# Shaping a nanobody against a phage tail assembly protein

## The starting interface

The target is a phage tail assembly protein, possibly a single domain of it, and the binder is a 115-residue nanobody. All structures and shifts in binding described here come from computation, and none is confirmed by experiment.

Target sequence: MKKNITLTINGDDIRFEVDNDDYNKFVNEMQPTSKVAPAQNFLMRTVVADDKDALKKLLELPGAGIDIVGNLVQEYTPALSITVGKSSVPPSE

Starting nanobody: QVQLQESGGGLVQAGGSLRLSCAVSGIIASEYVMYWYRQAPGKQRELVAIIFRKGGTVYADSAKGRFTISRDNTKNTVYLQMDNLKPEDTAVYYCNAFRLTDDYWGQGTQVTVSS

The predicted pose of the binder on its target:
């Protein structure tokens, strides 16, 4: 299932089309010593063509790729932060 | 000095559960992307789960539906809840914190799942 996601990054709207193949490829490319490249590949693979140059410019910023992926994944899998009834007593700590 | 200390490993029967903890000192865990990796004997270290700074999560196919990564910011601790464990989950599990040029690793905790 392909999802269309728009992120606003430094005032620019960057649009992405993400499916499970893109997500799985990102996971499969992750290595202990190579975290930045899989993130950049994921973003460049999923960005809408018209927004590609704007994304490339943002990726020149240190650490931007991984942070953008984090936001993209959160939007792609929104149900993962669901409340679970079995621990319903809120900790007051 | 930055320390990531894993705990909660051990011997467990297939179908059982364990919760791994990664106690973090010297940095604030919520400012880092936090990872669990594992390495089985004779295999390469592989990704298990990620929790990003803003709470998004990613799981490897082998972990999906059985493992849950979480973070408790009040304890500066990251967890990996492992349910329905299988013998193929036997490995050393490593906690990893990554940001910019910072790449910190724990020493690992052994998980052994018997059939």
């Amino acid at each position: 299932m392909k999802k269309n996601i728009t992120l606003t990054i430094n005032g620019d709207d960057i649009r992405f089309e993400v499916d499970n193949d893109d997500y799985n490829k990102f996971v499969n490319e992750m290595q202990p010593t190579s975290k930045v490249a899989p993130a950049q590949n994921f973003l460049m693979r999923t960005v809408v063509a018209d927004d590609k140059d704007a994304l490339k410019k943002l990726l020149e910023l240190p650490g931007a790729g991984i942070d953008i992926v984090g936001n993209l994944v959160q939007e792609y899998t929104p149900a993962l932060s669901i409340t679970v009834g079995k621990s319903s007593v809120p900790p007051s700590e | 000095q930055v320390q990531l200390q894993e705990s909660g490993g051990g011997l467990v029967q297939a179908g059982g559960s364990l919760r791994l903890s990664c106690a973090v000192s010297g940095i604030i865990a919520s400012e880092y992307v936090m990872y669990w990796y594992r390495q089985a004997p004779g295999k390469q270290r592989e990704l298990v789960a990620i929790i990003f700074r803003k709470g998004g999560t990613v799981y490897a196919d082998s972990a999906k539906g059985r493992f849950t990564i979480s973070r408790d910011n009040t304890k500066n601790t990251v967890y990996l809840q492992m349910d329905n464990l299988k013998p193929e989950d036997t490995a050393v599990y490593y906690c990893n914190a990554f940001r910019l040029t910072d790449d910190y690793w724990g020493q690992g905790t052994q998980v052994t799942v018997s059939s």

Numbering is sequential along each chain, without an antibody scheme. Residues are the binder's unless marked as the target's.

Tyr35, Tyr37, Asn96, Phe98 and Asp103 surround target Lys35, while framework residues cover target Met30, Gln31 and Pro32. In CDR2, Phe52 lies against target Ile66, Val69 and Gly70, and Arg53 pairs with target Asp67.

Each round mutates the reference, the best design so far. Mutations carry forward only when a variant becomes the new reference.

## CDR3 and the flanks of CDR2

Problem: Round 1 makes N96R+F98V in CDR3. What happens?

Solution: The variant is predicted to bind far worse, and no reliable complex emerges. Asn96 ordinarily hydrogen-bonds to target Lys35, and Phe98 covers target Lys35, Val36 and Ile66. Arginine may repel the lysine, while valine offers less nonpolar surface.

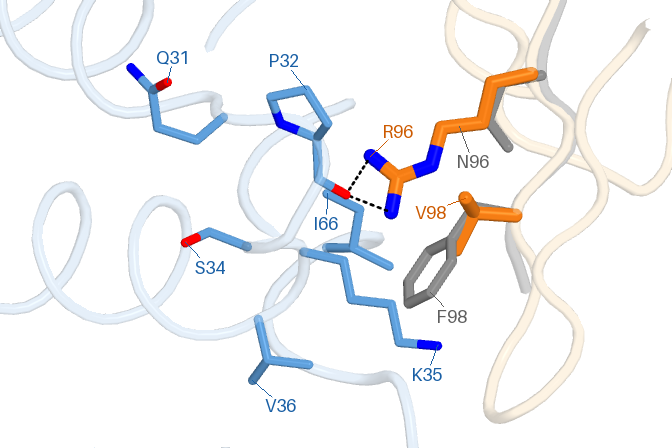
N96R+F98V near target Lys35, Val36 and Ile66, with old side chains gray, new ones orange and target residues blue. The close-ups each come from a single predicted structure, whose polar contacts are dashed; the description keeps to bonds found in a majority of the models.

Problem: How does T57A+N96P fare in round 2?

Solution: Predicted affinity is much lower, with the binding mode uncertain. Thr57 only grazes the target, so suspicion falls on proline, which cannot replace the hydrogen bond from Asn96 and may distort the backbone.

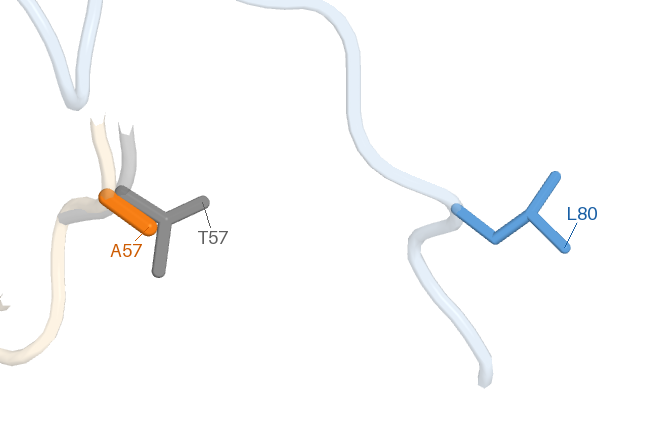
T57A shown with target Leu80.

Problem: What does I50T+T57G do in round 3?

Solution: It scores below the reference, without a dependable pose. Threonine is smaller and more polar than Ile50, which rests on target Phe26, and glycine may loosen CDR2. Either could be responsible.

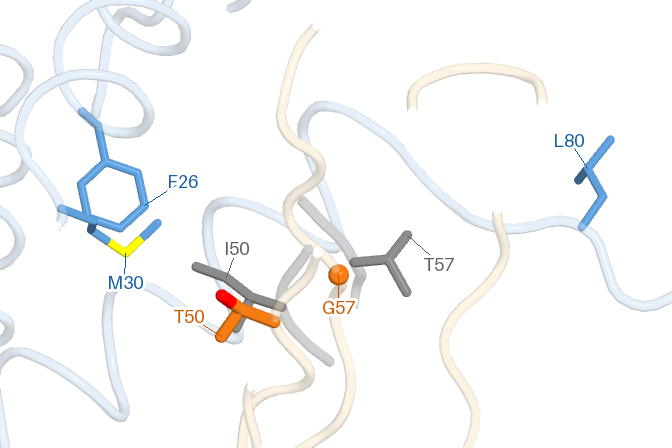
I50T+T57G with target Phe26, Met30 and Leu80.

## Around Tyr35 and Phe52

Problem: Round 4 replaces two aromatic residues with Y35R+F52S. With what result?

Solution: The pair is expected to reduce affinity sharply, and the model cannot place it convincingly. Tyr35 lies against target Met30 and Lys35, where another positive charge seems unsuitable. Serine leaves little to cover the nonpolar patch beneath Phe52.

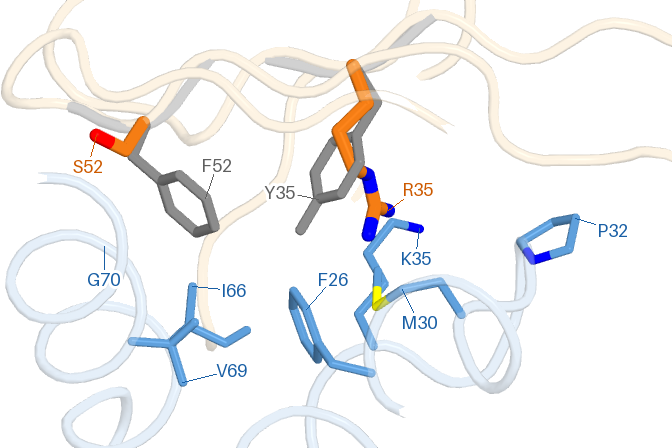
Y35R+F52S laid onto the earlier pose, near target Met30, Lys35, Ile66 and Val69.

Problem: Where does F52R+G56H stand in round 5?

Solution: It is far inferior by the score and has no trustworthy pose. Arginine would bring charge to the nonpolar patch, and histidine adds bulk where Gly56 brushes target Gln74.

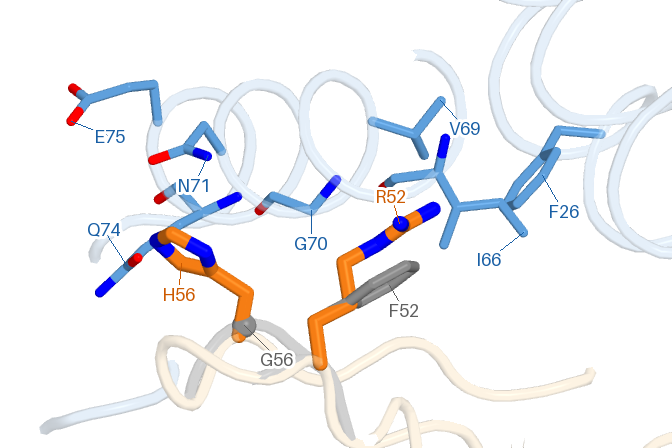
F52R+G56H laid onto the earlier pose, near target Ile66, Val69, Gly70 and Gln74.

Problem: What follows from Y35K+R53Q in round 6?

Solution: The design is predicted to bind much worse, with its placement unresolved. The new lysine would face the target's own Lys35, and neutral glutamine cannot keep the salt bridge to target Asp67.

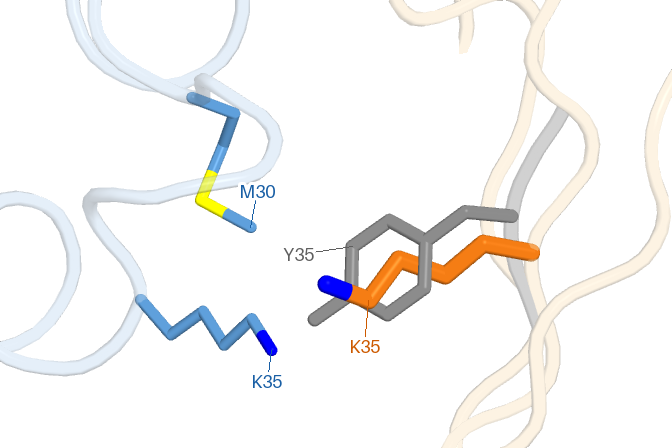
Y35K beside target Met30 and Lys35.

## CDR1 and CDR2 along the target helices

Problem: Round 7 introduces V33T+G56A. How does it compare?

Solution: This pair is expected to enhance affinity and becomes the reference. Thr33, similar in shape to valine, still contacts target Ile66. The methyl of Ala56 turns a glancing contact with target Gln74 into packing, a plausible source of the gain, though neither mutation is tested alone.

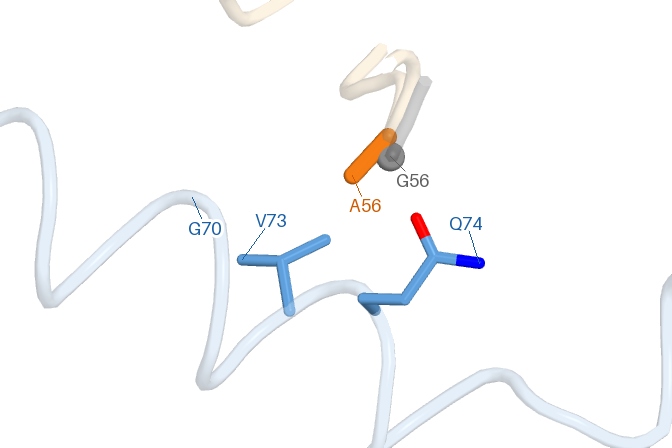
G56A beside target Gly70, Val73 and Gln74.

Problem: Round 8 adds two hydroxyl groups through F52Y+V58T. What is the effect?

Solution: Predicted affinity is lower. In the new reference, Phe52 also reaches target Phe26; Tyr52 loses that contact, as does Ile50. Thr58 only skims target Tyr23, Phe26 and Val73, which Val58 packs against. This cluster appears to prefer nonpolar partners.

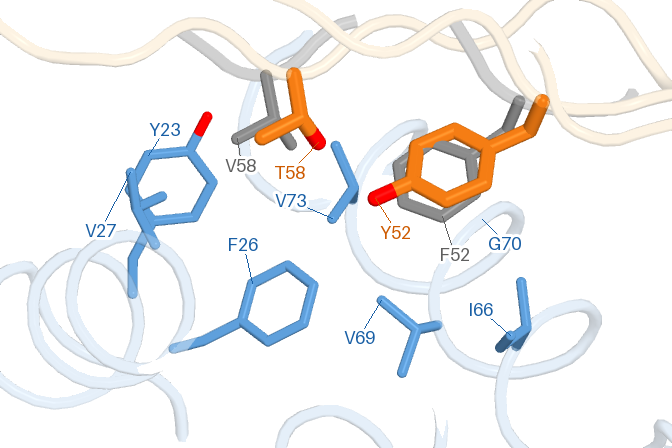
F52Y+V58T among target Tyr23, Phe26, Ile66, Val69 and Val73.

Problem: How does round 9 go, with Y35D+R53G?

Solution: The variant is predicted to bind worse. Despite its complementary charge, Asp35 hardly reaches target Lys35 or Met30, and Gly53 gives up the salt bridge. Thr33 leaves target Ile66, and Val58 leaves target Phe26. New contacts from Ile50, Lys54 and Val58 apparently fail to compensate.

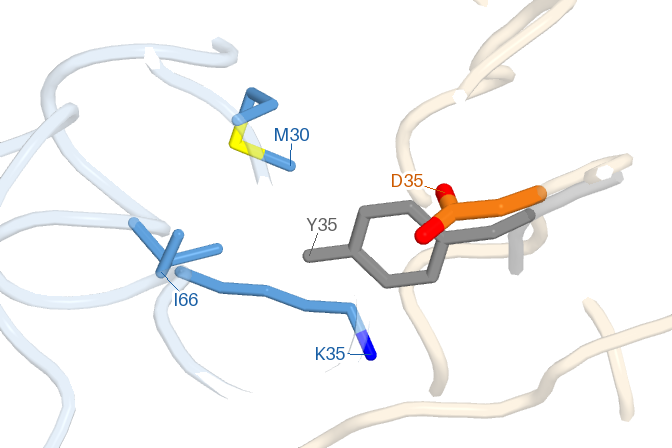
Y35D with target Met30, Lys35 and Ile66.

## The nonpolar patch and the end of CDR2

Problem: What comes of F52M+Y59H in round 10?

Solution: It scores far below the reference, and no clear binding mode is found. Tyr59 only brushes target Tyr23 and Val27 in this reference, so the likelier cause is exchanging the flat Phe52 ring for flexible methionine.

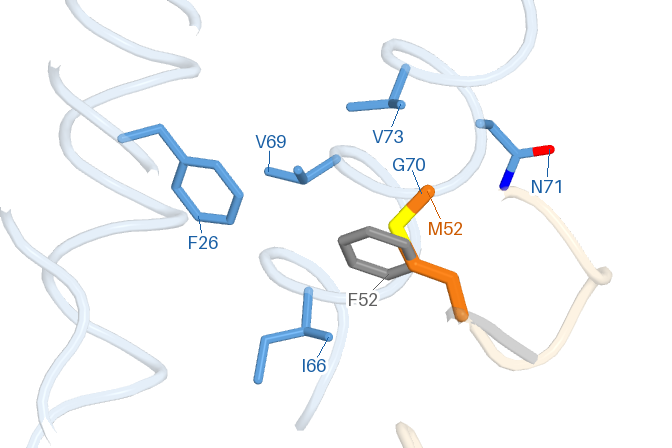
F52M laid onto the earlier pose, near target Phe26, Ile66, Val69 and Gly70.

Problem: Round 11 changes two neighbors, V58P+Y59R. What happens?

Solution: Predicted affinity is far lower, and the pose is unreliable. Proline lacks a backbone NH and may disrupt the strand holding Val58 against target Tyr23, Phe26 and Val73. The arginine's share is unknown.

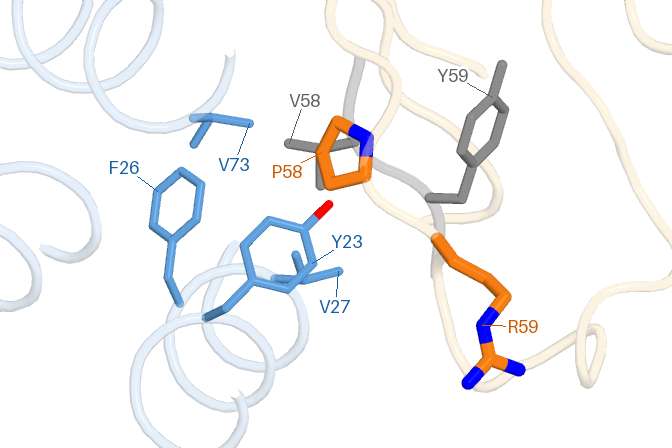
V58P+Y59R near target Tyr23, Phe26, Val27 and Val73.

Problem: What does F52L+N96F bring in round 12?

Solution: A large reduction in affinity is expected, with no credible complex. Leucine is nonpolar but may not fill the space of Phe52, and Phe96 cannot accept the hydrogen bond from target Lys35.

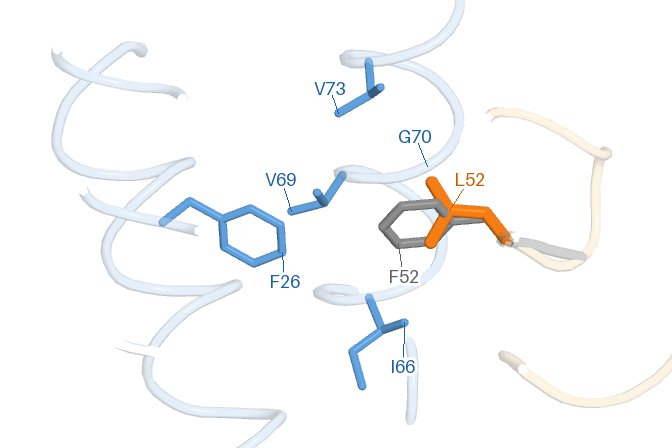
F52L laid onto the earlier pose, near target Phe26, Ile66, Val69 and Gly70.

## The rim of the interface

Problem: How does E31D+K54N perform in round 13?

Solution: It is predicted to bind far better and takes over as the reference. Position 31 has no lasting target contact before or after. Lys54 merely grazes target Gln74, whereas Asn54 hydrogen-bonds to target Asn71, Gln74 and the backbone of Gly70. A short amide that both donates and accepts hydrogen bonds probably explains the gain, although the mutations are not separated.

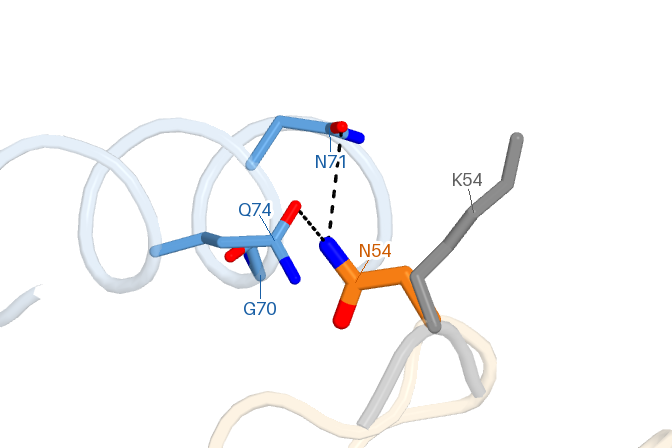
K54N with target Gly70, Asn71 and Gln74.

Problem: Where does Y59K+D103E land in round 14?

Solution: It scores about level with the reference, which stays. Lys59 remains marginal, just brushing target Tyr23, and the longer Glu103 preserves the salt bridge to target Lys35.

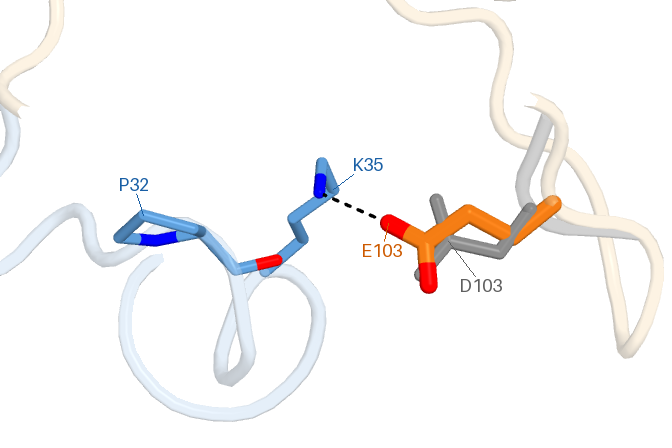
D103E beside target Pro32 and Lys35.

Problem: Round 15 combines T33I+D103E. What is the outcome?

Solution: The design is predicted to bind much worse. Ile33 still meets target Ile66 and Glu103 keeps its salt bridge, so the contacts do not explain the drop. Since D103E is tolerated in round 14, the larger isoleucine is the likelier cause.

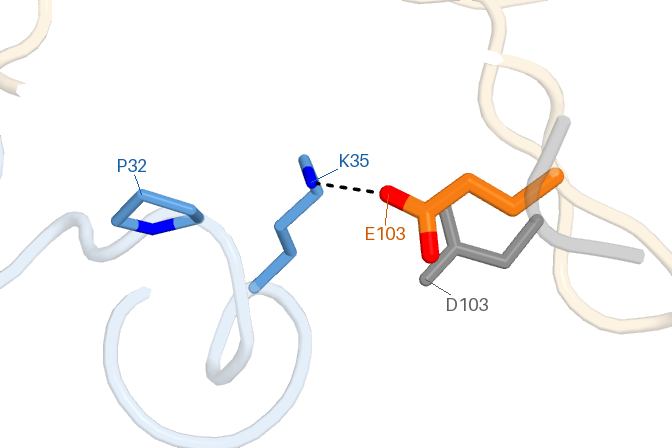
D103E shown with target Pro32 and Lys35.

Problem: What does R53K+V58F do in round 16?

Solution: Predicted affinity is much lower. Lys53 keeps the salt bridge to target Asp67 but loses arginine's packing there. Phe58 extends to target Val27 and Lys64 meets target Tyr23, while Phe52 trades target Phe26 for Val73. The bulky new ring may displace Phe52, so added contacts need not mean a better fit.

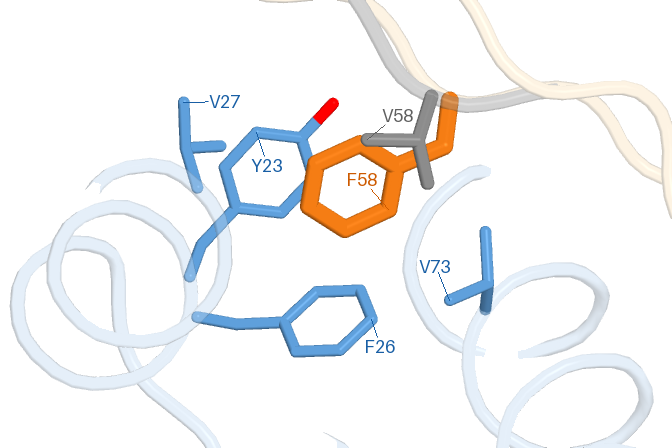
V58F among target Tyr23, Phe26, Val27 and Val73.

## What the target wants

The best design carries E31D+V33T+K54N+G56A. It is predicted to bind far better than the start, with moderate confidence in the modelled interface.

Final nanobody: QVQLQESGGGLVQAGGSLRLSCAVSGIIASDYTMYWYRQAPGKQRELVAIIFRNGATVYADSAKGRFTISRDNTKNTVYLQMDNLKPEDTAVYYCNAFRLTDDYWGQGTQVTVSS

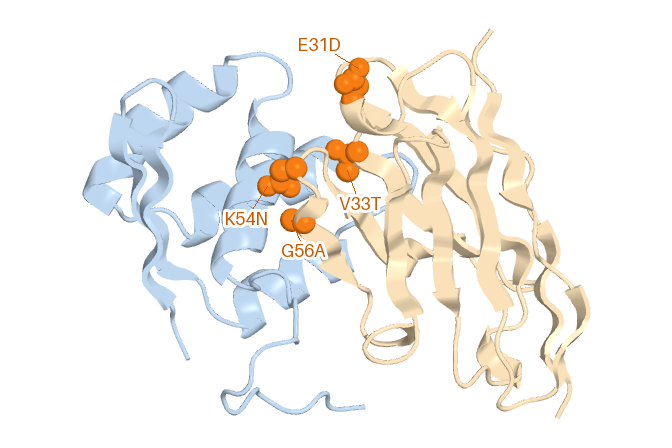
The whole final complex, with the target pale blue, the binder pale orange and side chains that differ from the start as orange spheres.

The predictions favor a nonpolar center of Ile50, Phe52 and Val58 around target Phe26, with Phe52 also covering target Ile66, Val69 and Gly70. Around target Lys35, they favor aromatic Tyr35 and Phe98, hydrogen-bonding Asn96 and an acid at 103. Framework residues Tyr37, Arg45, Leu47 and Trp105 cover target Met30 to Pro32 but remain untested.

At the rim, the favored set is Arg53 for target Asp67, a short amide at 54, and small side chains at 33 and 56. The predictions discourage replacing Phe52, putting charge at 35, proline at 58 or 96, and extra bulk at 33 or 58. Because every mutation is tested in a pair, each of these preferences remains an inference.